Scientist: How does a nanobody grip a site that mixes charged loops with aromatic side chains, when water competes for every polar group? The target is N-(5'-phosphoribosyl)anthranilate isomerase, and numbering runs sequentially along each chain.

The target sequence is: MRIRVKICGITRLEDAMAAVQHGADAIGFILWPQSERYISPEEAGRIVKCLPPFVRAVGVYVNPDKSWVEETSATAGLDLLQFHGDESADFCSRFHLPYIKAVRVRDGLDLLQYAQHYAGARGLLLDAYTAGIPGGTGHVFDWKLIPAELPLPWILSGGLHPGNITDAIGQTHLSAIDVSSGVEVAKGIKDVNKISAFMQRVRSCEDVRSS

The starting nanobody is: QVQLQESGGGLVAAGGSLRLSCAASGNIFRIRTTGWYRQAPGKERELVASINSPGITEYADSVKGRFTISRDNAKNTVYLAMASLKPEDTAVYYCAADTRPREGGEPLEEKDVAYWGQGTQVTVSS

Co-folded model of the target and the binder:
């Protein structure tokens, strides 16, 4: 089965095009102004207009106002919304676009409760948590914490890079991956060689699974 | 600008039940997560249960299956229903509120608590 890949935190056209050239299924734009990977909706829109057909344009938000989501999603031309904060299911469903709900996984977190609360989401994005550090940390979480039967599709995120993606695919039944810092040279600046290596390893794992 | 008033504490025999209430007043729209902490004599204060603005709940391992946190938005009140009480549940119970915007899955941390109640004593006798 084909594993879907999103390259997130895109801030430059050349990085978006490199991701797509190497087989990414989706491009993520951080529309949260406090992020070091923030991109304005206007610049994201210029990039989206250059994407080939069938590549998803995903906007990432953290506890946004309704008007911010409405204005930025329209300006950027987004296909999918990603909510990374404590947004309610009712809030997430109000924009006439599909959404995914992100959650930072840790021991003691009830992922089944999250799946029930966000049953209208297209999936859960499972990200790493480190106490006292906001946002993505670059470290993986214990993948054994993922329940055997989660009633929503899910996307593995958090600390993934070319060096560990084979292990992640071998240890989980993932069908979708999100990567950001693991394919960067600097925050918000992608490294085409890391993107190439990452994607090649994902595709190699697909071939083994299929054999 | 947020005031939290606990009620419902008291003396109860082991195996019994109590329900604590935390009524919030003032600028309550700032509250993102409400929790219950407890402090037994000579011990550090510990989180017992929390409920965030979407309604996601969490519990300390020591109380899972016995305690239930819930919220009545019409009354701006959060409840802690305590069942199968044990002597080790004896403590002062504090309502706590956090106003910090959170990411999905982040726990309530004591350092982030913006408002505390006065506390209500729960005593469980043998």
């Amino acid at each position: 089965m084909r594993i879907r890949v999103k390259i997130c935190g895109i801030t430059r056209l050349e990085d978006a095009m490199a991701a797509v050239q190497h087989g990414a299924d989706a491009i993520g734009f951080i529309l949260w102004p406090q992020s070091e990977r923030y991109i304005s909706p206007e610049e994201a829109g210029r990039i989206v207009k250059c994407l080939p057909p069938f590549v998803r344009a995903v906007g990432v938000y953290v506890n946004p106002d309704k008007s911010w989501v409405e204005e930025t999603s329209a300006t950027a031309g987004l296909d999918l919304l990603q909510f990374h904060g404590d947004e309610s299911a009712d809030f997430c469903s109000r924009f006439h676009l599909p959404y995914i709900k992100a959650v930072r996984v840790r021991d003691g977190l009830d992922l089944l409760q999250y799946a029930q609360h966000y049953a209208g989401a297209r999936g859960l994005l499972l990200d790493a948590y480190t106490a006292g550090i906001p946002g993505g940390t670059g470290h993986v979480f214990d993948w054994k914490l993922i329940p055997a039967e989660l009633p929503l599709p899910w996307i593995l995120s958090g600390g993934l890079h070319p060096g560990n993606i084979t292990d992640a695919i071998g240890q989980t039944h993932l069908s979708a991956i999100d990567v950001s810092s693991g394919v960067e040279v600097a925050k918000g600046i992608k490294d085409v060689n890391k993107i190439s290596a990452f994607m090649q390893r994902v595709r190699s794992c697909e071939d083994v699974r299929s054999s | 600008q947020v005031q939290l008033q606990e009620s419902g504490g008291g003396l109860v025999a082991a195996g019994g039940s109590l329900r604590l209430s935390c009524a919030a007043s003032g600028n309550i729209f700032r509250i993102r997560t409400t929790g219950w902490y407890r402090q037994a004599p000579g011990k550090e204060r510990e989180l017992v249960a929390s409920i965030n603005s979407p309604g996601i709940t969490e519990y300390a391992d020591s109380v899972k299956g016995r305690f239930t946190i819930s919220r009545d938005n019409a009354k701006n009140t959060v409840y802690l229903a305590m069942a199968s009480l044990k002597p080790e549940d004896t403590a002062v119970y504090y309502c706590a509120a956090d106003t910090r915007p959170r990411e999905g899955g982040e726990p309530l941390e004591e350092k982030d608590v913006a408002y505390w109640g006065q506390g209500t004593q729960v005593t469980v006798s043998s």

Colleague: It has to replace that water with complementary charges, hydrogen bonds and close packing. All structures and outcomes here are computed, and none is measured.

Scientist: What happens with R32H in CDR1 and I56Q in CDR2?

Colleague: The candidate ranks far lower. In the starting binder, Arg32 forms a salt bridge with the target's Asp86, and Ile56 rests against the target's helical Gln113, Tyr114 and His117. No reliable pose emerges, and the two edits can't be separated.

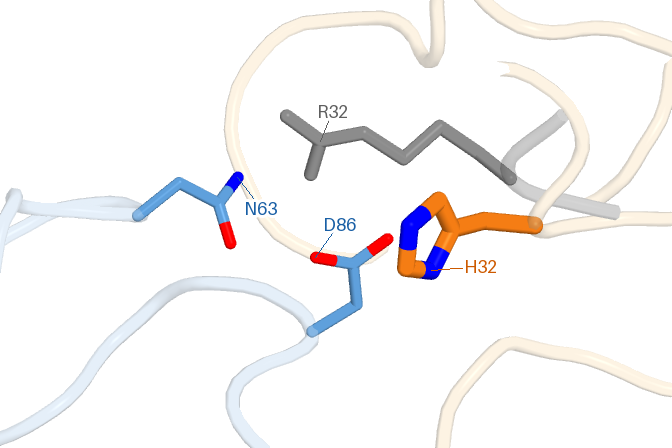
R32H overlaid on the earlier pose near target Asn63 and Asp86, with the old side chain gray, the new orange and target residues blue. Dashes in these pictures mark polar contacts in a single prediction; the description keeps to bonds found in a majority of the models.

Scientist: And P54H in CDR2?

Colleague: It comes out behind in the prediction. The binder's Pro54 sits against target Asp86 and Ser88. Histidine leaves the pose uncertain, perhaps because it lacks proline's compact shape and backbone restraint.

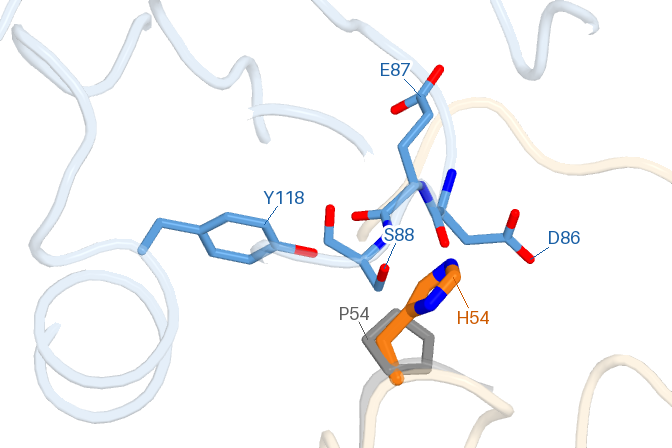
P54H overlaid on the earlier pose, near target Asp86, Glu87, Ser88 and Tyr118.

Scientist: What about E103R with G105P in CDR3?

Colleague: That pair is far less likely to bind, by the model. The binder's Glu103 pairs with target Arg104, while its Gly105 backbone hydrogen-bonds to target Arg106 and Tyr114. Charge reversal or a stiffened backbone could explain the unsettled pose.

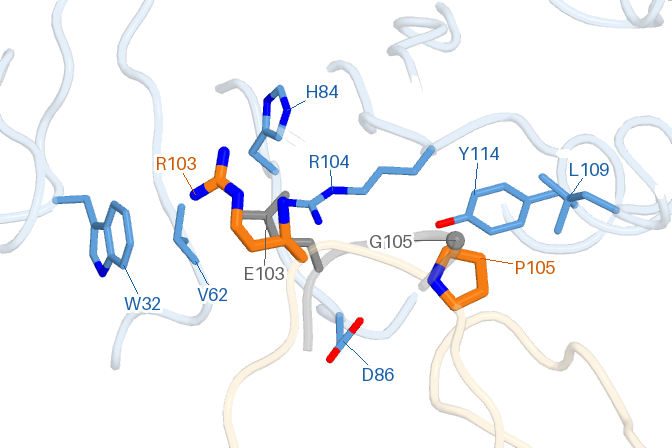
E103R and G105P among target Trp32, His84, Arg104 and Tyr114.

Scientist: How does I56M fare?

Colleague: It ranks about level. Methionine covers the same three target helix residues as isoleucine, suggesting some tolerance in hydrophobic shape. The starting design remains the current lead.

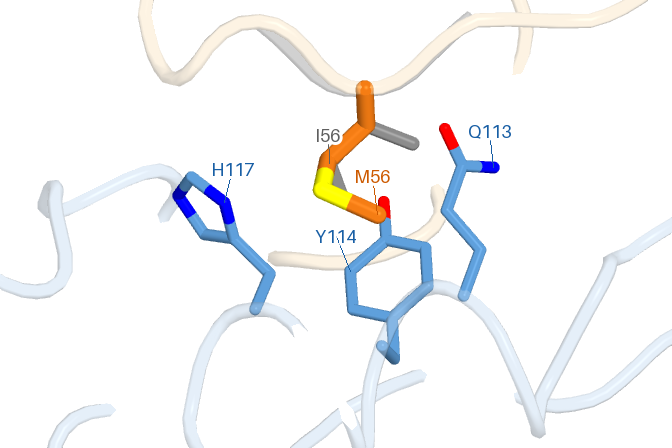
I56M beside target Gln113, Tyr114 and His117.

Scientist: And R102K in CDR3?

Colleague: It ranks higher and becomes the current lead. Either residue hydrogen-bonds through its backbone to target Asn63 and the backbone of target Asp86. The positive charge stays too, so the contacts don't explain the gain.

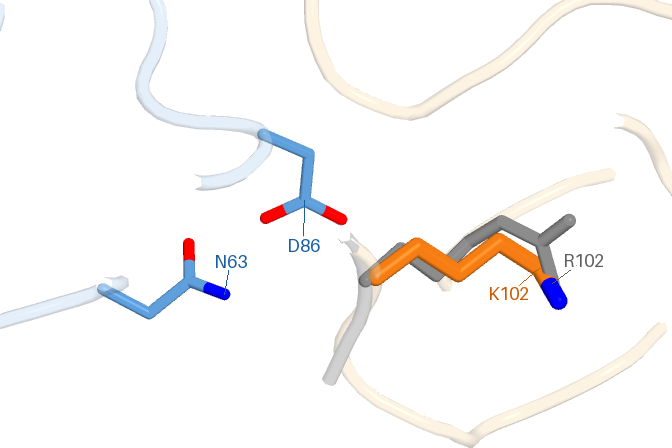
R102K near target Asn63 and Asp86.

Scientist: Suppose we add I56L and, in CDR3, E109L?

Colleague: The candidate comes out ahead in the prediction, and both edits carry forward. The binder's Leu56 keeps the helix packing, while its Leu109 gives up a hydrogen bond to target Tyr129 and only grazes the surface. Target Tyr114 switches its hydrogen bond from the binder's Gly105 to its Asn52. Neither edit can take sole credit.

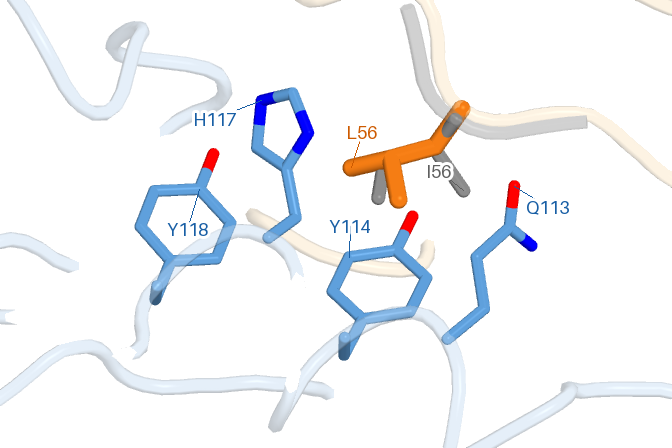
I56L beside target Gln113, Tyr114, His117 and Tyr118.

Scientist: What does G105Y do?

Colleague: It ranks far below the current lead. The binder's Gly105 bonds through its backbone to target Arg106, and tyrosine yields no dependable pose. The loop may need glycine's small size or flexibility.

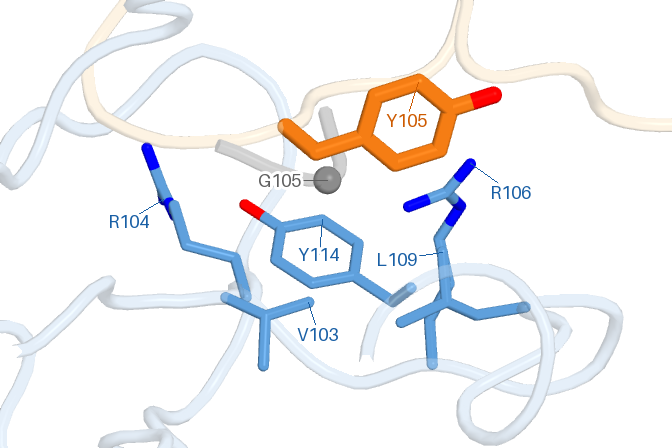
G105Y among target Val103, Arg104, Arg106, Leu109 and Tyr114.

Scientist: And R32Y together with P54V?

Colleague: By the model, binding is much less likely. The edits remove the arginine that pairs with target Asp86 and the proline packed against that same residue. Without a trustworthy pose, either could be responsible.

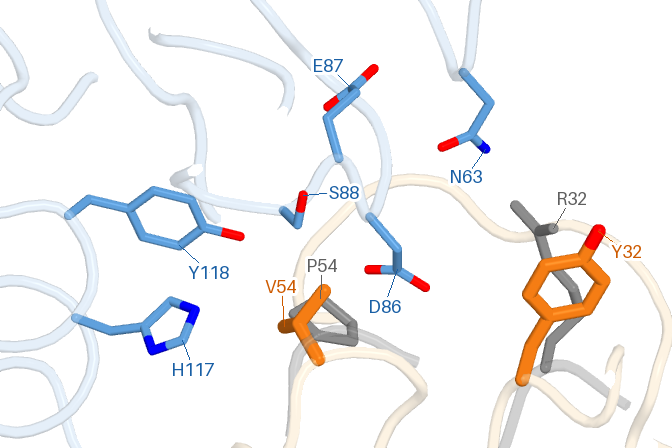
R32Y and P54V near target Asn63, Asp86 and Ser88.

Scientist: How about P54Y with E103N?

Colleague: This comes out far behind in the prediction. A bulky ring replaces the binder's proline at target Asp86 and Ser88, and neutral asparagine cannot keep the salt bridge to target Arg104. The pose is unresolved, as is each edit's share.

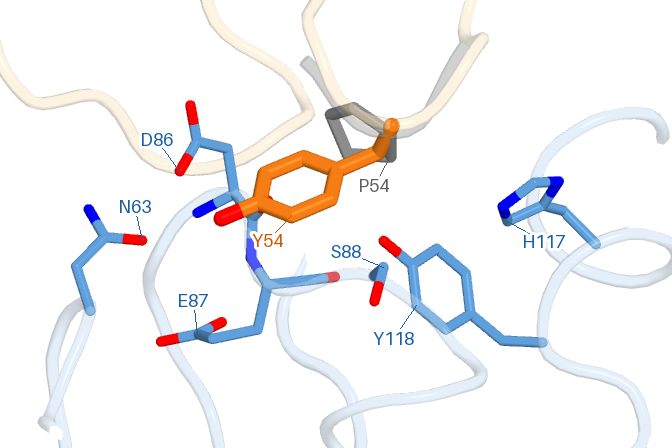
P54Y overlaid on the earlier pose, near target Asp86, Ser88 and His117.

Scientist: What about R32H alone?

Colleague: It ranks higher, giving a new current lead. The binder's His32 replaces the salt bridge with a hydrogen bond and packing against target Asp86, so a full charge seems optional. That casts suspicion on I56Q in the earlier pairing, although the background has also changed.

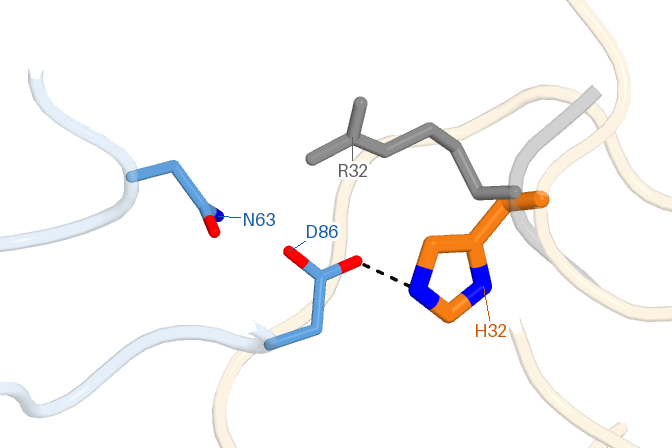
R32H near target Asn63 and Asp86.

Scientist: And P54E?

Colleague: The prediction puts it far behind, with no convincing pose. The binder's Pro54 now touches target Asp86 and bonds through its backbone to target His117. Losing the ring may hurt, as with histidine, and a carboxylate near target Asp86 and Glu87 could add repulsion.

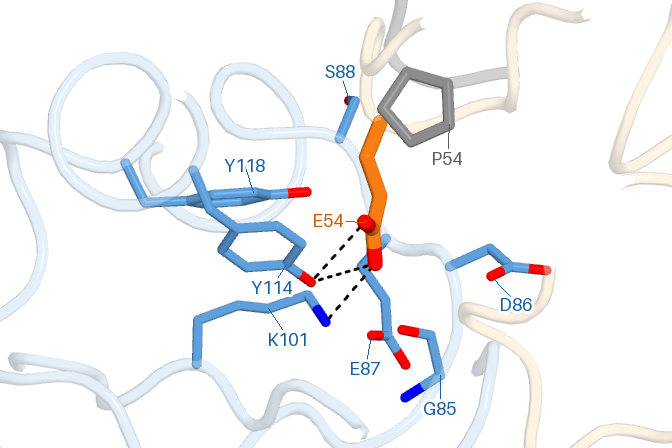
P54E near target Asp86, Glu87, Ser88 and Lys101.

Scientist: What comes of E58D in CDR2 with P107Y in CDR3?

Colleague: They rank much lower. The binder's Glu58 forms a salt bridge with target Arg106, and its Pro107 lies against that arginine and target Tyr129. Shorter reach or extra bulk might disrupt this arrangement, but the pose is too uncertain to tell.

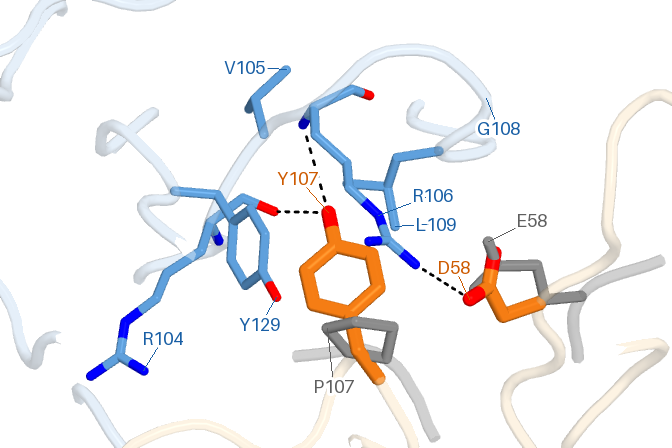
E58D and P107Y around target Arg106, Gly108 and Tyr129.

Scientist: And H32R with E103W?

Colleague: This candidate is more likely to bind, by the model, and becomes the current lead. The binder's Arg32 regains its salt bridge to target Asp86, which the binder's Lys102 now also packs against. Tryptophan surrenders glutamate's salt bridge to target Arg104 and hydrogen bond to target Gly135, but nestles against target Trp32, Val62, His84 and Arg104.

Scientist: Can we separate those edits?

Colleague: Indirectly. Only E103W distinguishes this candidate from the earlier lead that R32H overtook, so tryptophan helps in that background. Burying a broad aromatic face plausibly outweighs the lost charge pair.

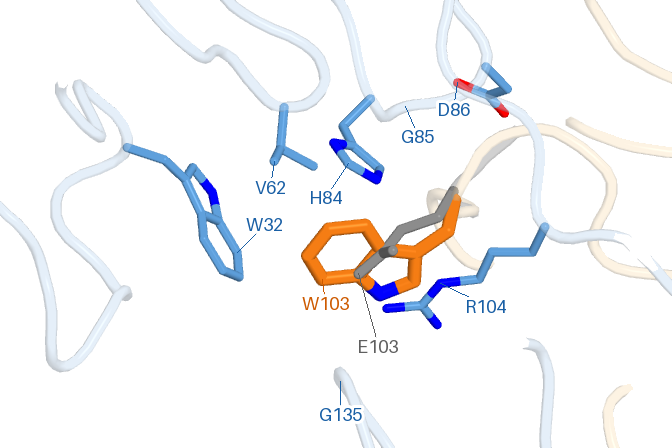
E103W among target Trp32, Val62, His84 and Arg104.

Scientist: What about G105N?

Colleague: It ranks far lower. Asparagine keeps glycine's backbone bond to target Arg106, adds bonds to target Asp86 and Arg104, and packs against target Val103, Arg104 and Tyr114. However, the binder's Asn52 loses its bond to target Tyr114, and its Lys102 loses its hold on target Asp86. A side chain here seems to unsettle other contacts.

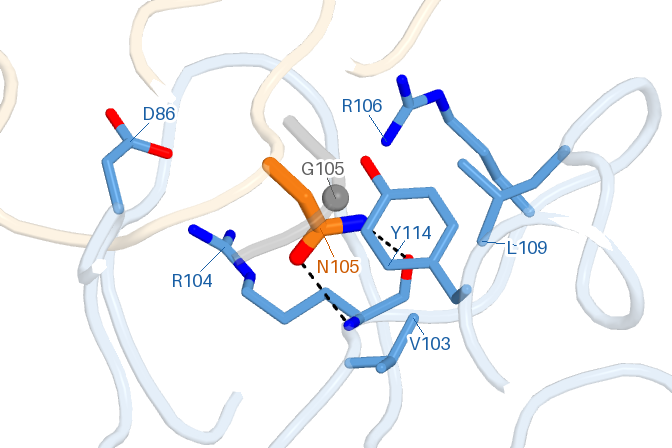
G105N among target Asp86, Val103, Arg104, Arg106 and Tyr114.

Scientist: And E58S?

Colleague: It comes out well behind in the prediction. The salt bridge to target Arg106 gives way to a hydrogen bond with target Gly108's backbone, apparently a poor substitute for a carboxylate that reaches the arginine.

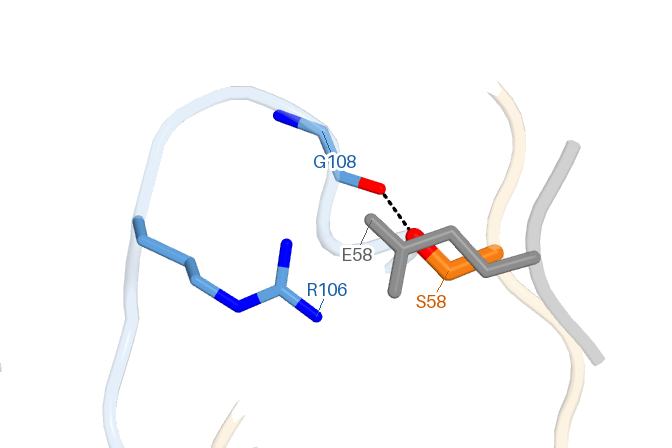
E58S beside target Arg106 and Gly108.

Scientist: How does G104Y in CDR3 fare?

Colleague: The model makes binding far less likely and finds no credible pose. The binder's Gly104 bonds backbone to backbone with target His84, Gly85 and Arg104. Such a close approach probably leaves no room for a ring.

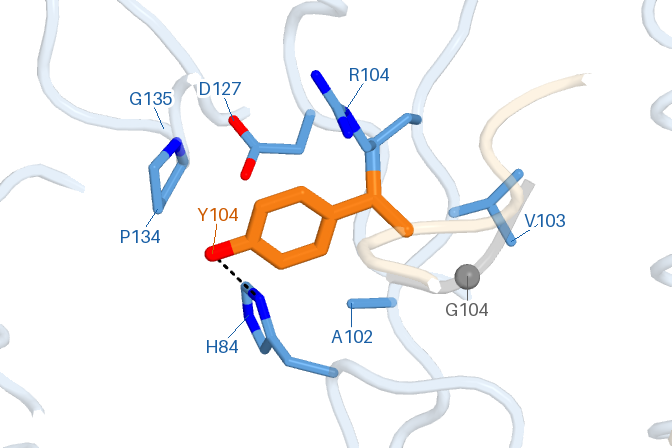
G104Y among target His84, Ala102, Val103 and Arg104.

Scientist: And P107E?

Colleague: It ranks much lower. Glutamate still touches target Arg106 but loses proline's packing on target Tyr129, and the binder's Gly104 loses its bond to target His84. Proline probably helps shape the loop as well as covering the tyrosine.

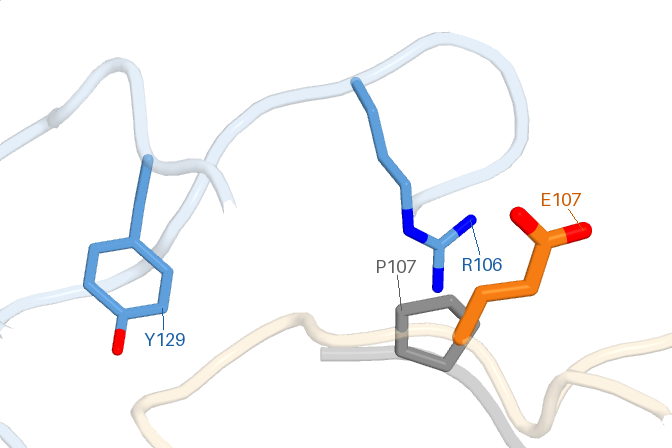
P107E beside target Arg106 and Tyr129.

Scientist: Which design is best overall?

Colleague: The one carrying I56L, R102K, E103W and E109L. It ranks far above the start, with a confidently predicted interface.

Its sequence is: QVQLQESGGGLVAAGGSLRLSCAASGNIFRIRTTGWYRQAPGKERELVASINSPGLTEYADSVKGRFTISRDNAKNTVYLAMASLKPEDTAVYYCAADTRPKWGGEPLLEKDVAYWGQGTQVTVSS

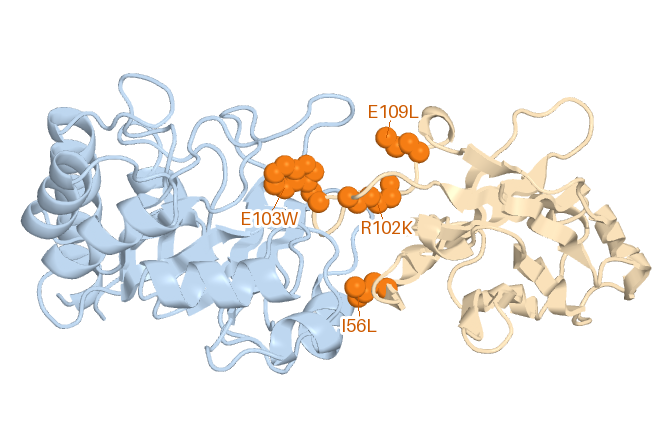
The final complex, with the target pale blue, the binder pale orange and side chains that differ from the start as orange spheres.

Scientist: So what does this target want from a binder?

Colleague: In CDR3, the predictions favor Lys102 over arginine, an aromatic Trp103 against the patch around target Trp32 and Val62, and Gly104 and Gly105 for close backbone bonding. The binder's Pro107 covers target Tyr129, and its unvaried Glu106 pairs with target Arg104.

Elsewhere they favor arginine or histidine at binder position 32 to meet target Asp86, Pro54 beside it, a hydrophobic side chain at binder position 56 against the helix, and the binder's Glu58 reaching target Arg106. The binder's Asn52 and Thr57 add hydrogen bonds to that helix, though neither is varied. The predictions argue against putting side chains on the two glycines, replacing either proline, or trading Glu58's charge for a small neutral group.